Q: Which surface does this binder have to cover on its target, the ESAT-6-like protein from Mycobacterium?

A: A long, mostly helical face. Much of it is greasy, lined with leucine, isoleucine and alanine, and one end is rich in tryptophan, with tyrosine and proline close by. A few glutamates and glutamines add charge and polarity. The binder lays two helices, joined by a loop, along this face. Everything said here about structure and binding is computed; none of it has been measured.

Q: Here are the sequences we begin with.
Target: MAYELAMKLEAMATAAHVLTNQADELKDELDSIARQWRELSSTWTGVAASAYQPPWQEWYSGAATAAAILEEHSQLLMRSVDLMLDHENTAAKAFEALYRKGPAV
Starting binder: DEEDEEDLEDLEELQEMLQEQGEFSKKAVKTLTNGPPTPDEMKQILEKLKKQKKLVKEGIEKVQRRAERRDRDRDRDRDRD

This is the structural model for those sequences.
């Protein structure tokens, strides 16, 4: 039981770490694409500029917001798993300390 | 004139793609905000957003290549005489 729980917690911590890194990477990629969009759209004039800026902004703001929320959830998951792992280690250390300290008699 | 129509067609395709992907990205935000997602749900949404990003980048690059072709054609017209 204890080993299975610890293995599950370690797997969840690994998944949370991967998700956090991937969300952060996506955020950086979205920033890069936003710069490319700004450069492209800066050469547009008239009707083209006003037709394409709103759908770009809707997609970009949604994608960037979703990436930020994904990173937040992944970090909260990682924190929760770390606290559970620390609690297991503290309980194990306290039990070993009691066992070793046992009655002098 | 035909080149102008093709430029408009490429931009309209990009606009339609952004509108469809904007619908998904808005729903993804709503889903993520309404409750804690499971790791599998987070992974699925992240993978879809990465696919959207790739398609948007490809669409932007297509429009940029057409703009560069127009600049080259403008230079050729100047040299024609």
């Amino acid at each position: 039981m204890a080993y299975e729980l610890a293995m599950k917690l370690e797997a969840m911590a690994t998944a949370a770490h991967v998700l956090t890194n991937q969300a952060d990477e996506l955020k950086d990629e979205l920033d890069s694409i936003a710069r490319q969009w700004r450069e492209l759209s800066s050469t547009w004039t008239g009707v083209a500029a006003s037709a394409y800026q709103p759908p770009w902004q809707e997609w970009y703001s949604g994608a960037a917001t979703a990436a930020a929320i994904l990173e937040e959830h992944s970090q909260l998951l990682m924190r929760s798993v770390d606290l559970m792992l620390d609690h297991e280690n503290t309980a194990a250390k306290a039990f070993e300390a009691l066992y070793r300290k046992g009655p002098a008699v | 004139d035909e080149e102008d129509e093709e430029d408009l067609e490429d931009l309209e395709e990009l606009q339609e793609m952004l509108q469809e992907q904007g619908e998904f990205s808005k729903k993804a935000v709503k889903t993520l905000t309404n409750g804690p997602p499971t790791p599998d749900e987070m992974k699925q949404i992240l993978e879809k957003l990465k696919k959207q990003k790739k398609l948007v980048k490809e669409g932007i690059e297509k429009v940029q290549r057409r703009a560069e072709r127009r600049d080259r054609d403008r230079d050729r017209d100047r040299d024609r005489d």
What holds the starting design in place?

A: In the model, the binder's Leu18 sits among the target's Trp37, Pro55, Trp56 and Trp59. Its Leu32 packs against Ala66, Ile69 and Leu70. On the second helix, Leu46 and Leu49 cover the greasy stretch around Leu26. Charge pairs sit at the edges: binder Lys26 with target Glu58, and binder Lys53 with target Glu29.

Q: True or false: compared with the starting design, I45W on the second helix changes predicted binding very little.

A: True; the two are predicted to be about even, and the starting design stays the reference. Ile45 only grazes the target's Leu70, while Trp45 packs against it properly. Elsewhere Leu32's backbone loses its hydrogen bond to His73, which may offset the gain.

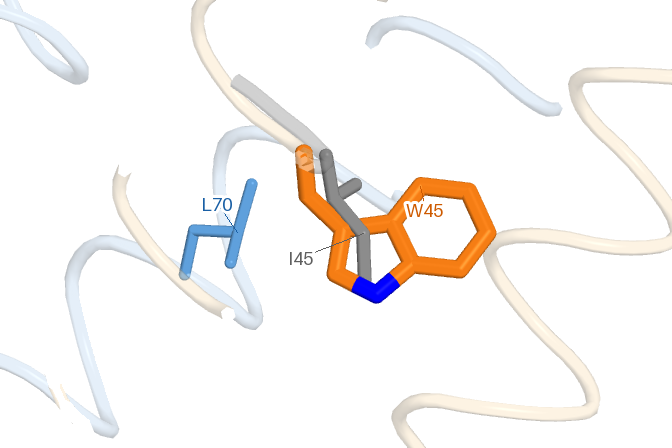
Close-up of I45W beside the target's Leu70, with the old side chain in gray, the new one in orange and the target in blue. In every panel, a dashed line is a polar contact in that particular model; a bond that most other predictions lack is treated as absent in the text.

Q: Would swapping the best design so far for the L11R, Q21Y, G22A variant improve predicted binding? All three replacements are on the first helix.

A: Yes, a large predicted improvement, and all three are carried forward. Arg11 keeps Leu11's contacts with the target's Trp44 and Tyr52. Tyr21 stays on Trp59, where Gln21 was, and Ala22 packs on Glu58 and Trp59, which Gly22 only brushed. A positive charge and an aromatic ring both plausibly suit these aromatic neighbors, but the three came together, so none can claim the gain.

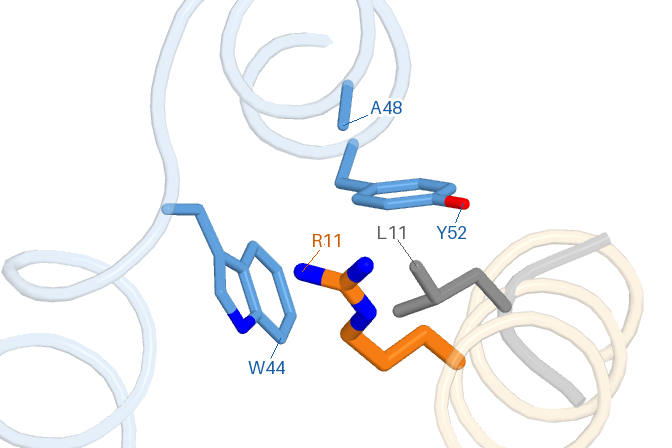
Close-up of L11R with the target's Trp44, Ala48 and Tyr52.

Q: True or false: relative to the best design so far, E12R would favor binding to the target.

A: False; binding is predicted to be about the same, so Glu12 stays. It sits on the first helix and makes only slight contact with the target's Tyr52. Arg12 has no steady contact at all. With so little at stake on either side, reversing the charge would be expected to matter little.

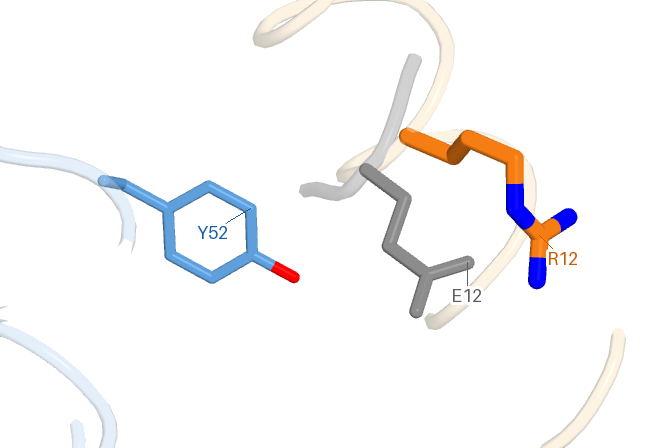
Close-up of E12R with the target's Tyr52.

Q: Could I trouble you to assess whether L49G, in the second helix, makes this a better or a worse binder?

A: A much worse one, by prediction, so Leu49 stays. Leu49 packs on the target's Leu26 and Ala63. With glycine there, the model no longer settles on a trustworthy placement, so there are no new contacts to read. Glycine has no side chain to fill a greasy site, which is the likely reason.

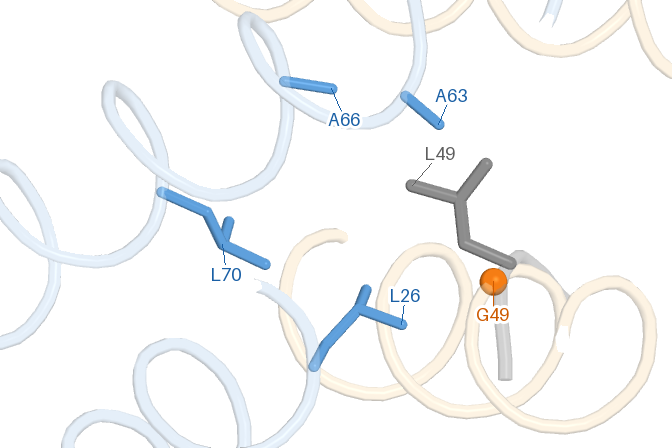
Close-up of L49G with the target's Leu26, Ala63, Ala66 and Leu70.

Q: Assuming the R11F variant were built, would it beat the best design so far at binding the target?

A: Probably not; it is predicted to fall short, and Arg11 stays. Phe11 still packs on the target's Trp44 and Tyr52, and its backbone even gains a hydrogen bond to Tyr52. Farther off, the binder's Gln52 loses its packing on Trp59. Since the local contacts look intact, the loss of arginine's positive charge beside those rings is a possible cause, no more.

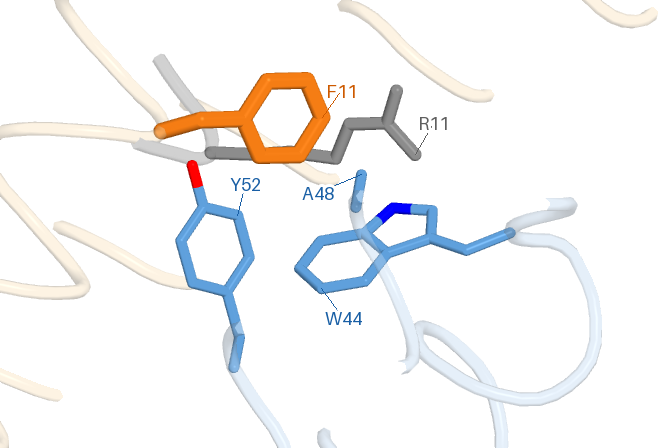
Close-up of R11F with the target's Trp44, Ala48 and Tyr52.

Q: True or false: compared with the best design so far, L46N on the second helix changes predicted binding very little.

A: False; predicted binding deteriorates, and Leu46 is kept. Leu46 packs on the target's Gln22, Leu26 and Leu70. Asn46 holds on to Gln22, adding a hydrogen bond to its backbone, but gives up both leucines. One polar contact probably doesn't repay the greasy contact lost.

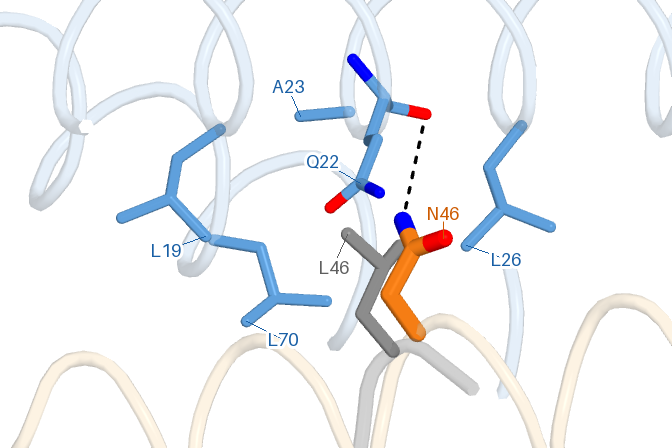
Close-up of L46N with the target's Leu19, Gln22, Ala23, Leu26 and Leu70.

Q: Would swapping the best design so far for the E12L, Q15L, V63I variant improve predicted binding? The first two replacements are on helix one, the third on helix two.

A: No, it's a large predicted setback, and none of the three is kept. Gln15 hydrogen-bonds to the backbone of the target's Ala51 and packs on Tyr52; Leu15 drops that bond and packs on Tyr52 and Pro55. Leu12 touches Tyr52 as lightly as Glu12 did, and Ile63 stays on Leu40 like Val63. The lost hydrogen bond may contribute, but the contacts don't account for so large a drop.

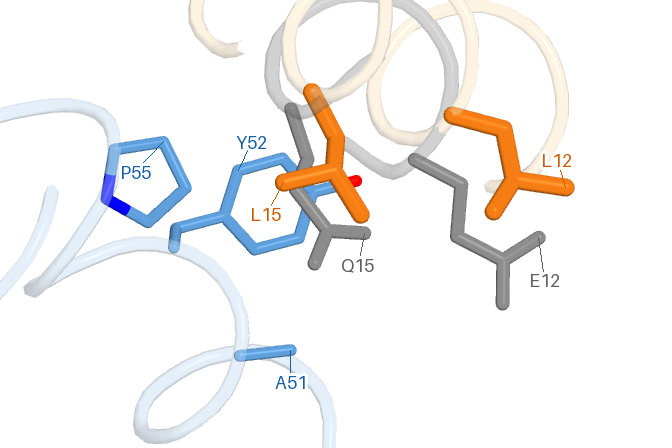
Close-up of Q15L and E12L with the target's Ala51, Tyr52 and Pro55.

Q: True or false: relative to the best design so far, K43F would favor binding to the target. Position 43 is near the start of the second helix.

A: True, by prediction; the variant ranks better and Phe43 is carried forward. Lys43 makes only slight contact with the target's Leu19, whereas Phe43 packs on Ala15, Val18 and Leu19. A greasy ring likely suits this greasy patch better than a charged chain does. The replacement stands alone, so the predicted gain is its own.

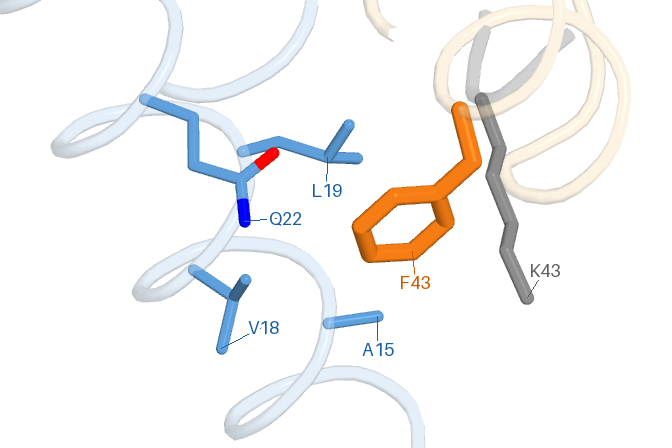
Close-up of K43F with the target's Ala15, Val18, Leu19 and Gln22.

Q: Could I trouble you to assess whether L18I, L49N, K57E and Q64K together make this a better or a worse binder? Position 18 is on the first helix, the others on the second.

A: A far worse binder, as modelled, so all four are dropped. The model can't place this variant with confidence, and no new contacts can be described. At stake are Leu18's packing on the target's Trp37, Pro55, Trp56 and Trp59, Leu49's on Leu26 and Ala63, Lys57's on Ile33 and Gln64's on Leu40. Polar Asn49 in a greasy site is a plausible culprit, though the blame can't be divided.

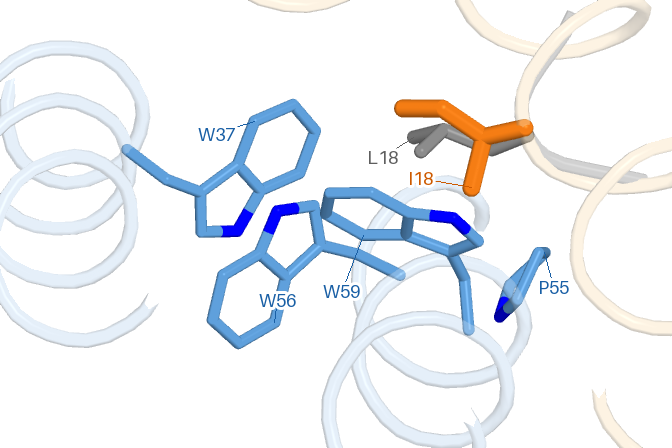
Close-up of L18I with the target's Trp37, Pro55, Trp56 and Trp59.

Q: Assuming the variant with R11W, L18M, L32N and F43T were built, would it beat the best design so far? That is three replacements on helix one and one on helix two.

A: Probably not; it is predicted to fall far short, and the reference is unchanged. Again the modelled pose is too uncertain to interpret. The older side chains cover a lot of ground: Arg11 on the target's Trp44 and Tyr52, Leu18 among the tryptophans, Leu32 on Ala66, Ile69 and Leu70, and Phe43 on Ala15, Val18 and Leu19. Two of the newcomers, Asn32 and Thr43, bring polar groups to greasy surroundings, which probably hurts.

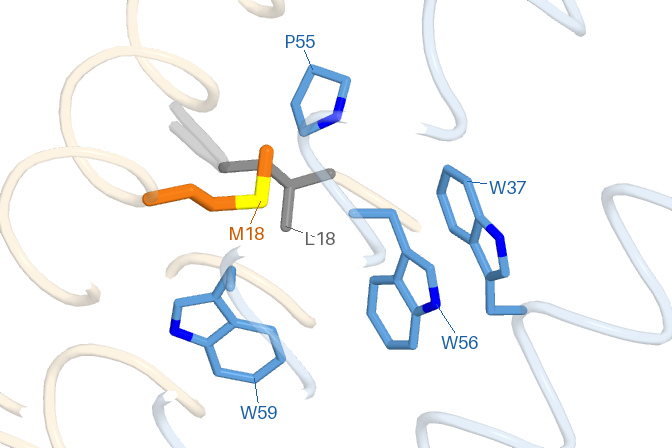
Close-up of L18M with the target's Trp37, Pro55, Trp56 and Trp59.

Q: True or false: compared with the best design so far, Y21V, L32T, L46N and I60N together change predicted binding very little. Two fall on each helix.

A: False; predicted binding deteriorates badly, and none is adopted. No reliable pose comes out of the model. The replaced residues are Tyr21 on the target's Trp59, Leu32 on Ala66, Ile69 and Leu70, Leu46 on Gln22, Leu26 and Leu70, and Ile60 on Trp37. Three of the four replacements are polar where a greasy chain stood, a likely reason for the drop. L46N alone is already predicted to weaken binding.

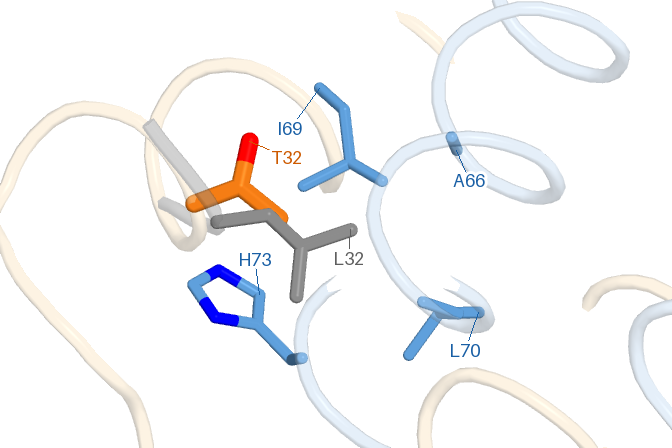
Close-up of L32T, laid onto the earlier design's pose, with the target's Ala66, Ile69, Leu70 and His73.

Q: Would swapping the best design so far for the variant with K26R, L32F, F43N and V63W improve predicted binding? Positions 26 and 32 are on helix one, 43 and 63 on helix two.

A: No, a large predicted setback; all four are left out. Some contacts improve: Arg26 forms a salt bridge with the target's Glu58, which Lys26 only brushes, and Trp63 adds Trp44 to Val63's contact with Leu40. Phe32 keeps Leu32's packing but loses the backbone hydrogen bond to His73. Asn43 keeps only Leu19 of Phe43's three partners. Putting a polar side chain in that greasy patch may be part of the trouble, but the group hides each share.

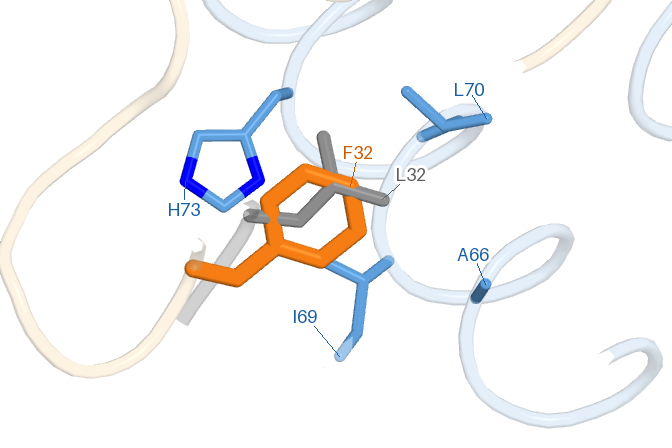
Close-up of L32F with the target's Ala66, Ile69, Leu70 and His73.

Q: True or false: relative to the best design so far, D7F, Q15G, Q64K and A67Q together would favor binding to the target. Positions 7 and 15 are on the first helix, 64 and 67 on the second.

A: True, by prediction; the variant ranks better, and all four are carried forward. Gln67 brings the clearest change: where Ala67 had no steady contact, it hydrogen-bonds to Trp44 and to the backbone of Leu40 on the target. Phe7 just reaches Trp44. Gly15 gives up Gln15's hydrogen bond to Ala51, and Lys64 has a looser hold near Leu40 than Gln64 had. Gln67's new bonds may outweigh those losses, but no single replacement is isolated.

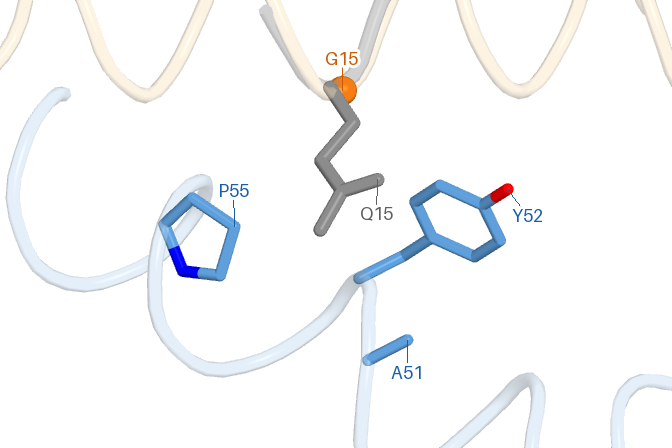
Close-up of Q15G with the target's Ala51, Tyr52 and Pro55.

Q: Could I trouble you to assess whether A22R on helix one, P37N in the loop and K57I on helix two make this a better or a worse binder?

A: Neither; it is predicted to stay comparable, so the reference stands. Arg22 adds a salt bridge with the target's Glu58 and packing on Pro55. Against that, Asn37 has a weaker hold on His73 than Pro37, and Leu32's backbone loses its hydrogen bond to the same histidine. Ile57 packs on Ile33 as Lys57 did. The gains and losses may simply cancel.

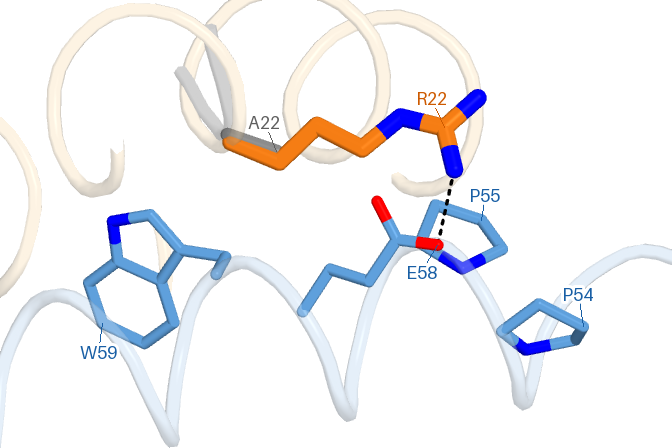
Close-up of A22R with the target's Pro54, Pro55, Glu58 and Trp59.

Q: Assuming the variant with A22V, L49V, V63K and Q67Y were built, would it beat the best design so far? The first is on helix one, the rest on helix two.

A: Probably not; it is predicted to fall far short, and none is kept. Yet Val22, Val49 and Lys63 keep the old contacts or add to them, and Tyr67 still packs and hydrogen-bonds at the target's Trp44. What goes is Gln67's hydrogen bond to Leu40's backbone, Arg11's packing on Trp44, and Ser25's hydrogen bond to Trp59's backbone. These losses point the right way, but they don't fully explain so large a drop.

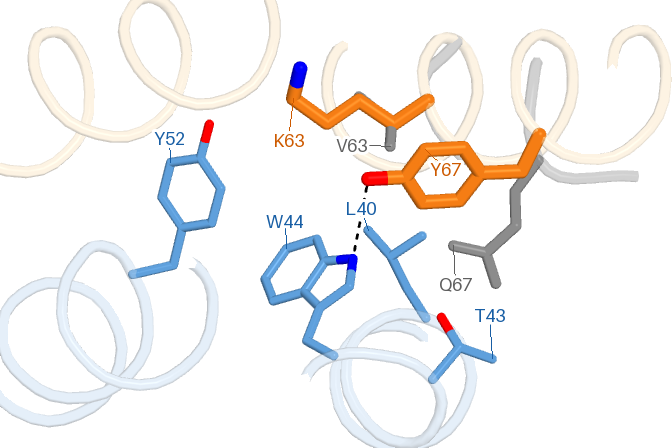
Close-up of Q67Y and V63K with the target's Leu40, Thr43, Trp44 and Tyr52.

Q: True or false: compared with the best design so far, R11I, S25G, L32M and F43Y together change predicted binding very little. The first three are on helix one, the last on helix two.

A: False; predicted binding deteriorates sharply, and the four are set aside. Ile11 still packs on the target's Trp44 and Tyr52. Gly25, with no side chain, loses Ser25's hydrogen bond to Trp59's backbone. Met32 keeps its greasy partners but not the backbone hydrogen bond to His73, and Tyr43 no longer packs on Val18. Several small losses may add up here, though their shares can't be separated.

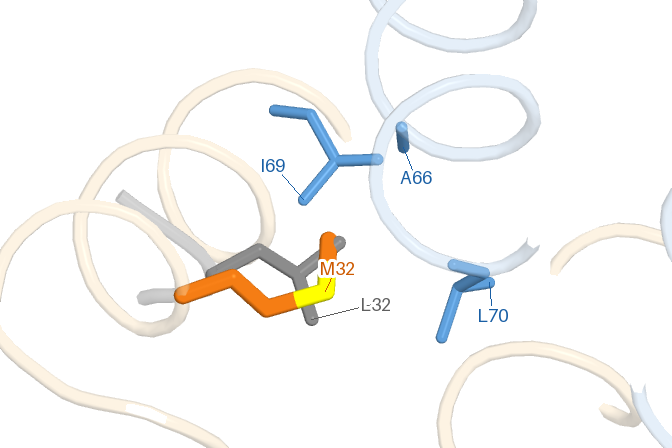
Close-up of L32M with the target's Ala66, Ile69 and Leu70.

Q: Would swapping the best design so far for the E47Q variant, changed on the second helix, improve predicted binding?

A: No, it's a lateral change by prediction, and Glu47 stays. Glu47 makes only slight contact with the target's Gln22, while Gln47 hydrogen-bonds to it. Nearby, Leu46 picks up Leu19 and Ala23, but Phe43 loses Ala15 and Val18. The new polar contact is probably offset by that weaker greasy packing.

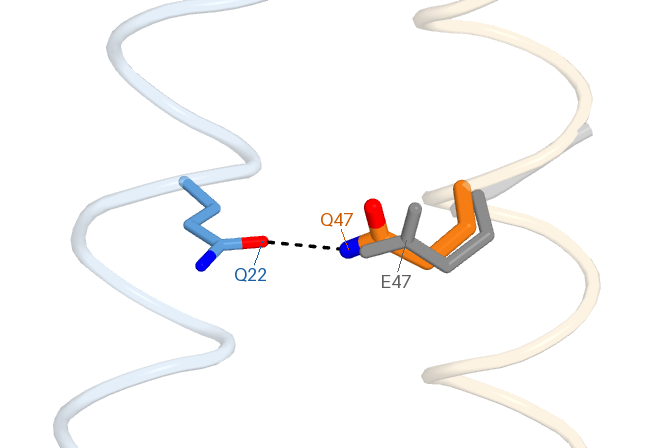
Close-up of E47Q with the target's Gln22.

Q: True or false: relative to the best design so far, L18T, Q19W, P39F and I60L together would favor binding to the target. The first two are on helix one, the others on helix two.

A: False; the group is predicted to disfavor binding strongly, and it is rejected. Trp19 and Phe39 both gain contacts, Phe39 on the target's Met12, Ala15, Ala16, Leu19 and Leu77. Leu60 keeps Trp37 and trades Gln36 for Tyr52. Thr18, however, gains a hydrogen bond to Tyr52 while losing Trp37 and Trp56. A small, partly polar side chain probably serves the tryptophan cluster poorly, though the four changes can't be separated.

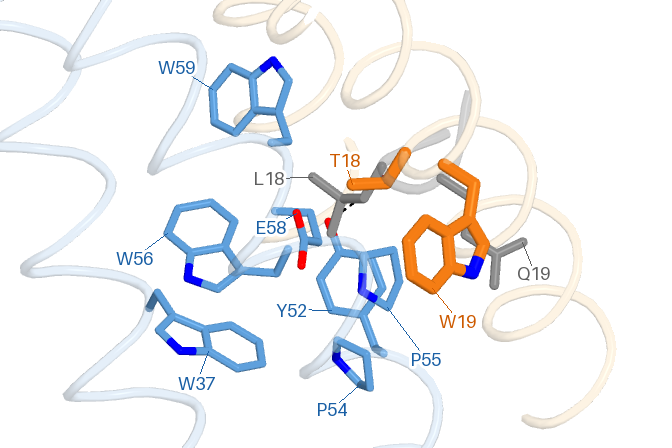
Close-up of L18T and Q19W with the target's Trp37, Tyr52, Pro54, Pro55, Trp56, Glu58 and Trp59.

Q: Could I trouble you to assess whether Q19R and A22G on helix one, with K53A and K57R on helix two, make this a better or a worse binder?

A: Neither; it is predicted to stay comparable, so these replacements aren't adopted. Ala53 loses Lys53's salt bridge with the target's Glu29 and its packing on Leu26 and Ile33. Arg57 forms its own salt bridge with Glu29 and hydrogen-bonds to Ser32 and Gln36. Arg19 stays on Pro55, and Gly22 loosens its hold on Trp59. One positive charge may be standing in for the other beside Glu29.

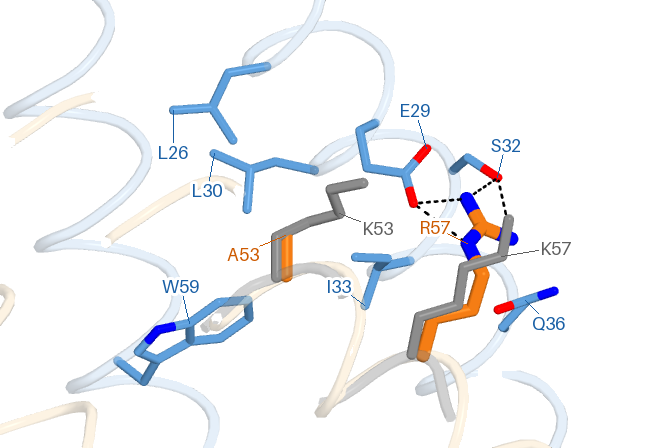
Close-up of K53A and K57R with the target's Leu26, Glu29, Leu30, Ser32, Ile33, Gln36 and Trp59.

Q: Which design is the overall best, then?

A: The one carrying D7F, L11R, Q15G, Q21Y, G22A, K43F, Q64K and A67Q. It is predicted to bind far better than the starting design, and its modelled interface is confident.
Final binder: DEEDEEFLEDREELGEMLQEYAEFSKKAVKTLTNGPPTPDEMFQILEKLKKQKKLVKEGIEKVKRRQERRDRDRDRDRDRD

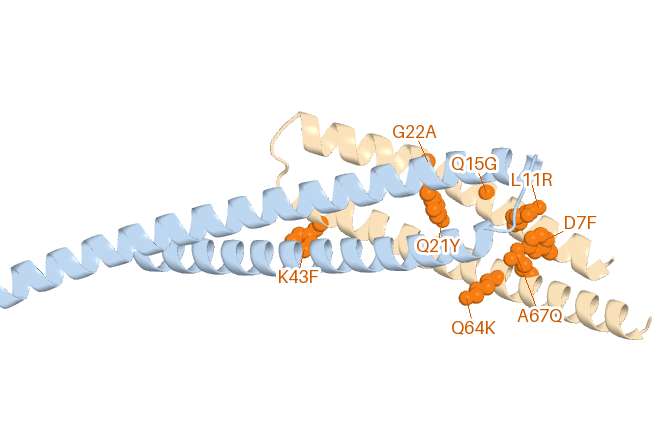
The whole final complex, with the target in pale blue, the binder in pale orange and the side chains that differ from the start as orange spheres.

Q: What does this target want from a binder?

A: The predictions favor greasy side chains along the middle of both helices. The firmest evidence is at Leu46 and Leu49, where L46N and L49G each weaken predicted binding on their own. Leu18, among the target's tryptophans, and Leu32, beside Ala66, Ile69 and Leu70, look just as valuable, but every replacement there was tested in a group.

At position 43, facing Ala15, Val18 and Leu19, phenylalanine is favored over lysine on direct evidence. Threonine, asparagine and tyrosine appear there only in groups that fare far worse.

Near Trp44 and Tyr52, arginine at position 11 is favored over phenylalanine. Its advantage over the original leucine is less certain, because L11R arrived with Q21Y and G22A. Gln67, with its hydrogen bonds to Trp44 and Leu40, looks useful with the same caution.

Other places seem forgiving. I45W, E12R and E47Q each leave predicted binding about level, and position 22 accepts arginine or glycine within groups that also come out level. Near Glu29, a positive charge at 53 or 57 appears sensible.

The main thing to avoid is putting polar or very small side chains where the greasy core meets the target. A second caution is not to trust a new contact by itself: several variants gain a hydrogen bond, a salt bridge or extra packing and are still predicted to bind no better, or much worse.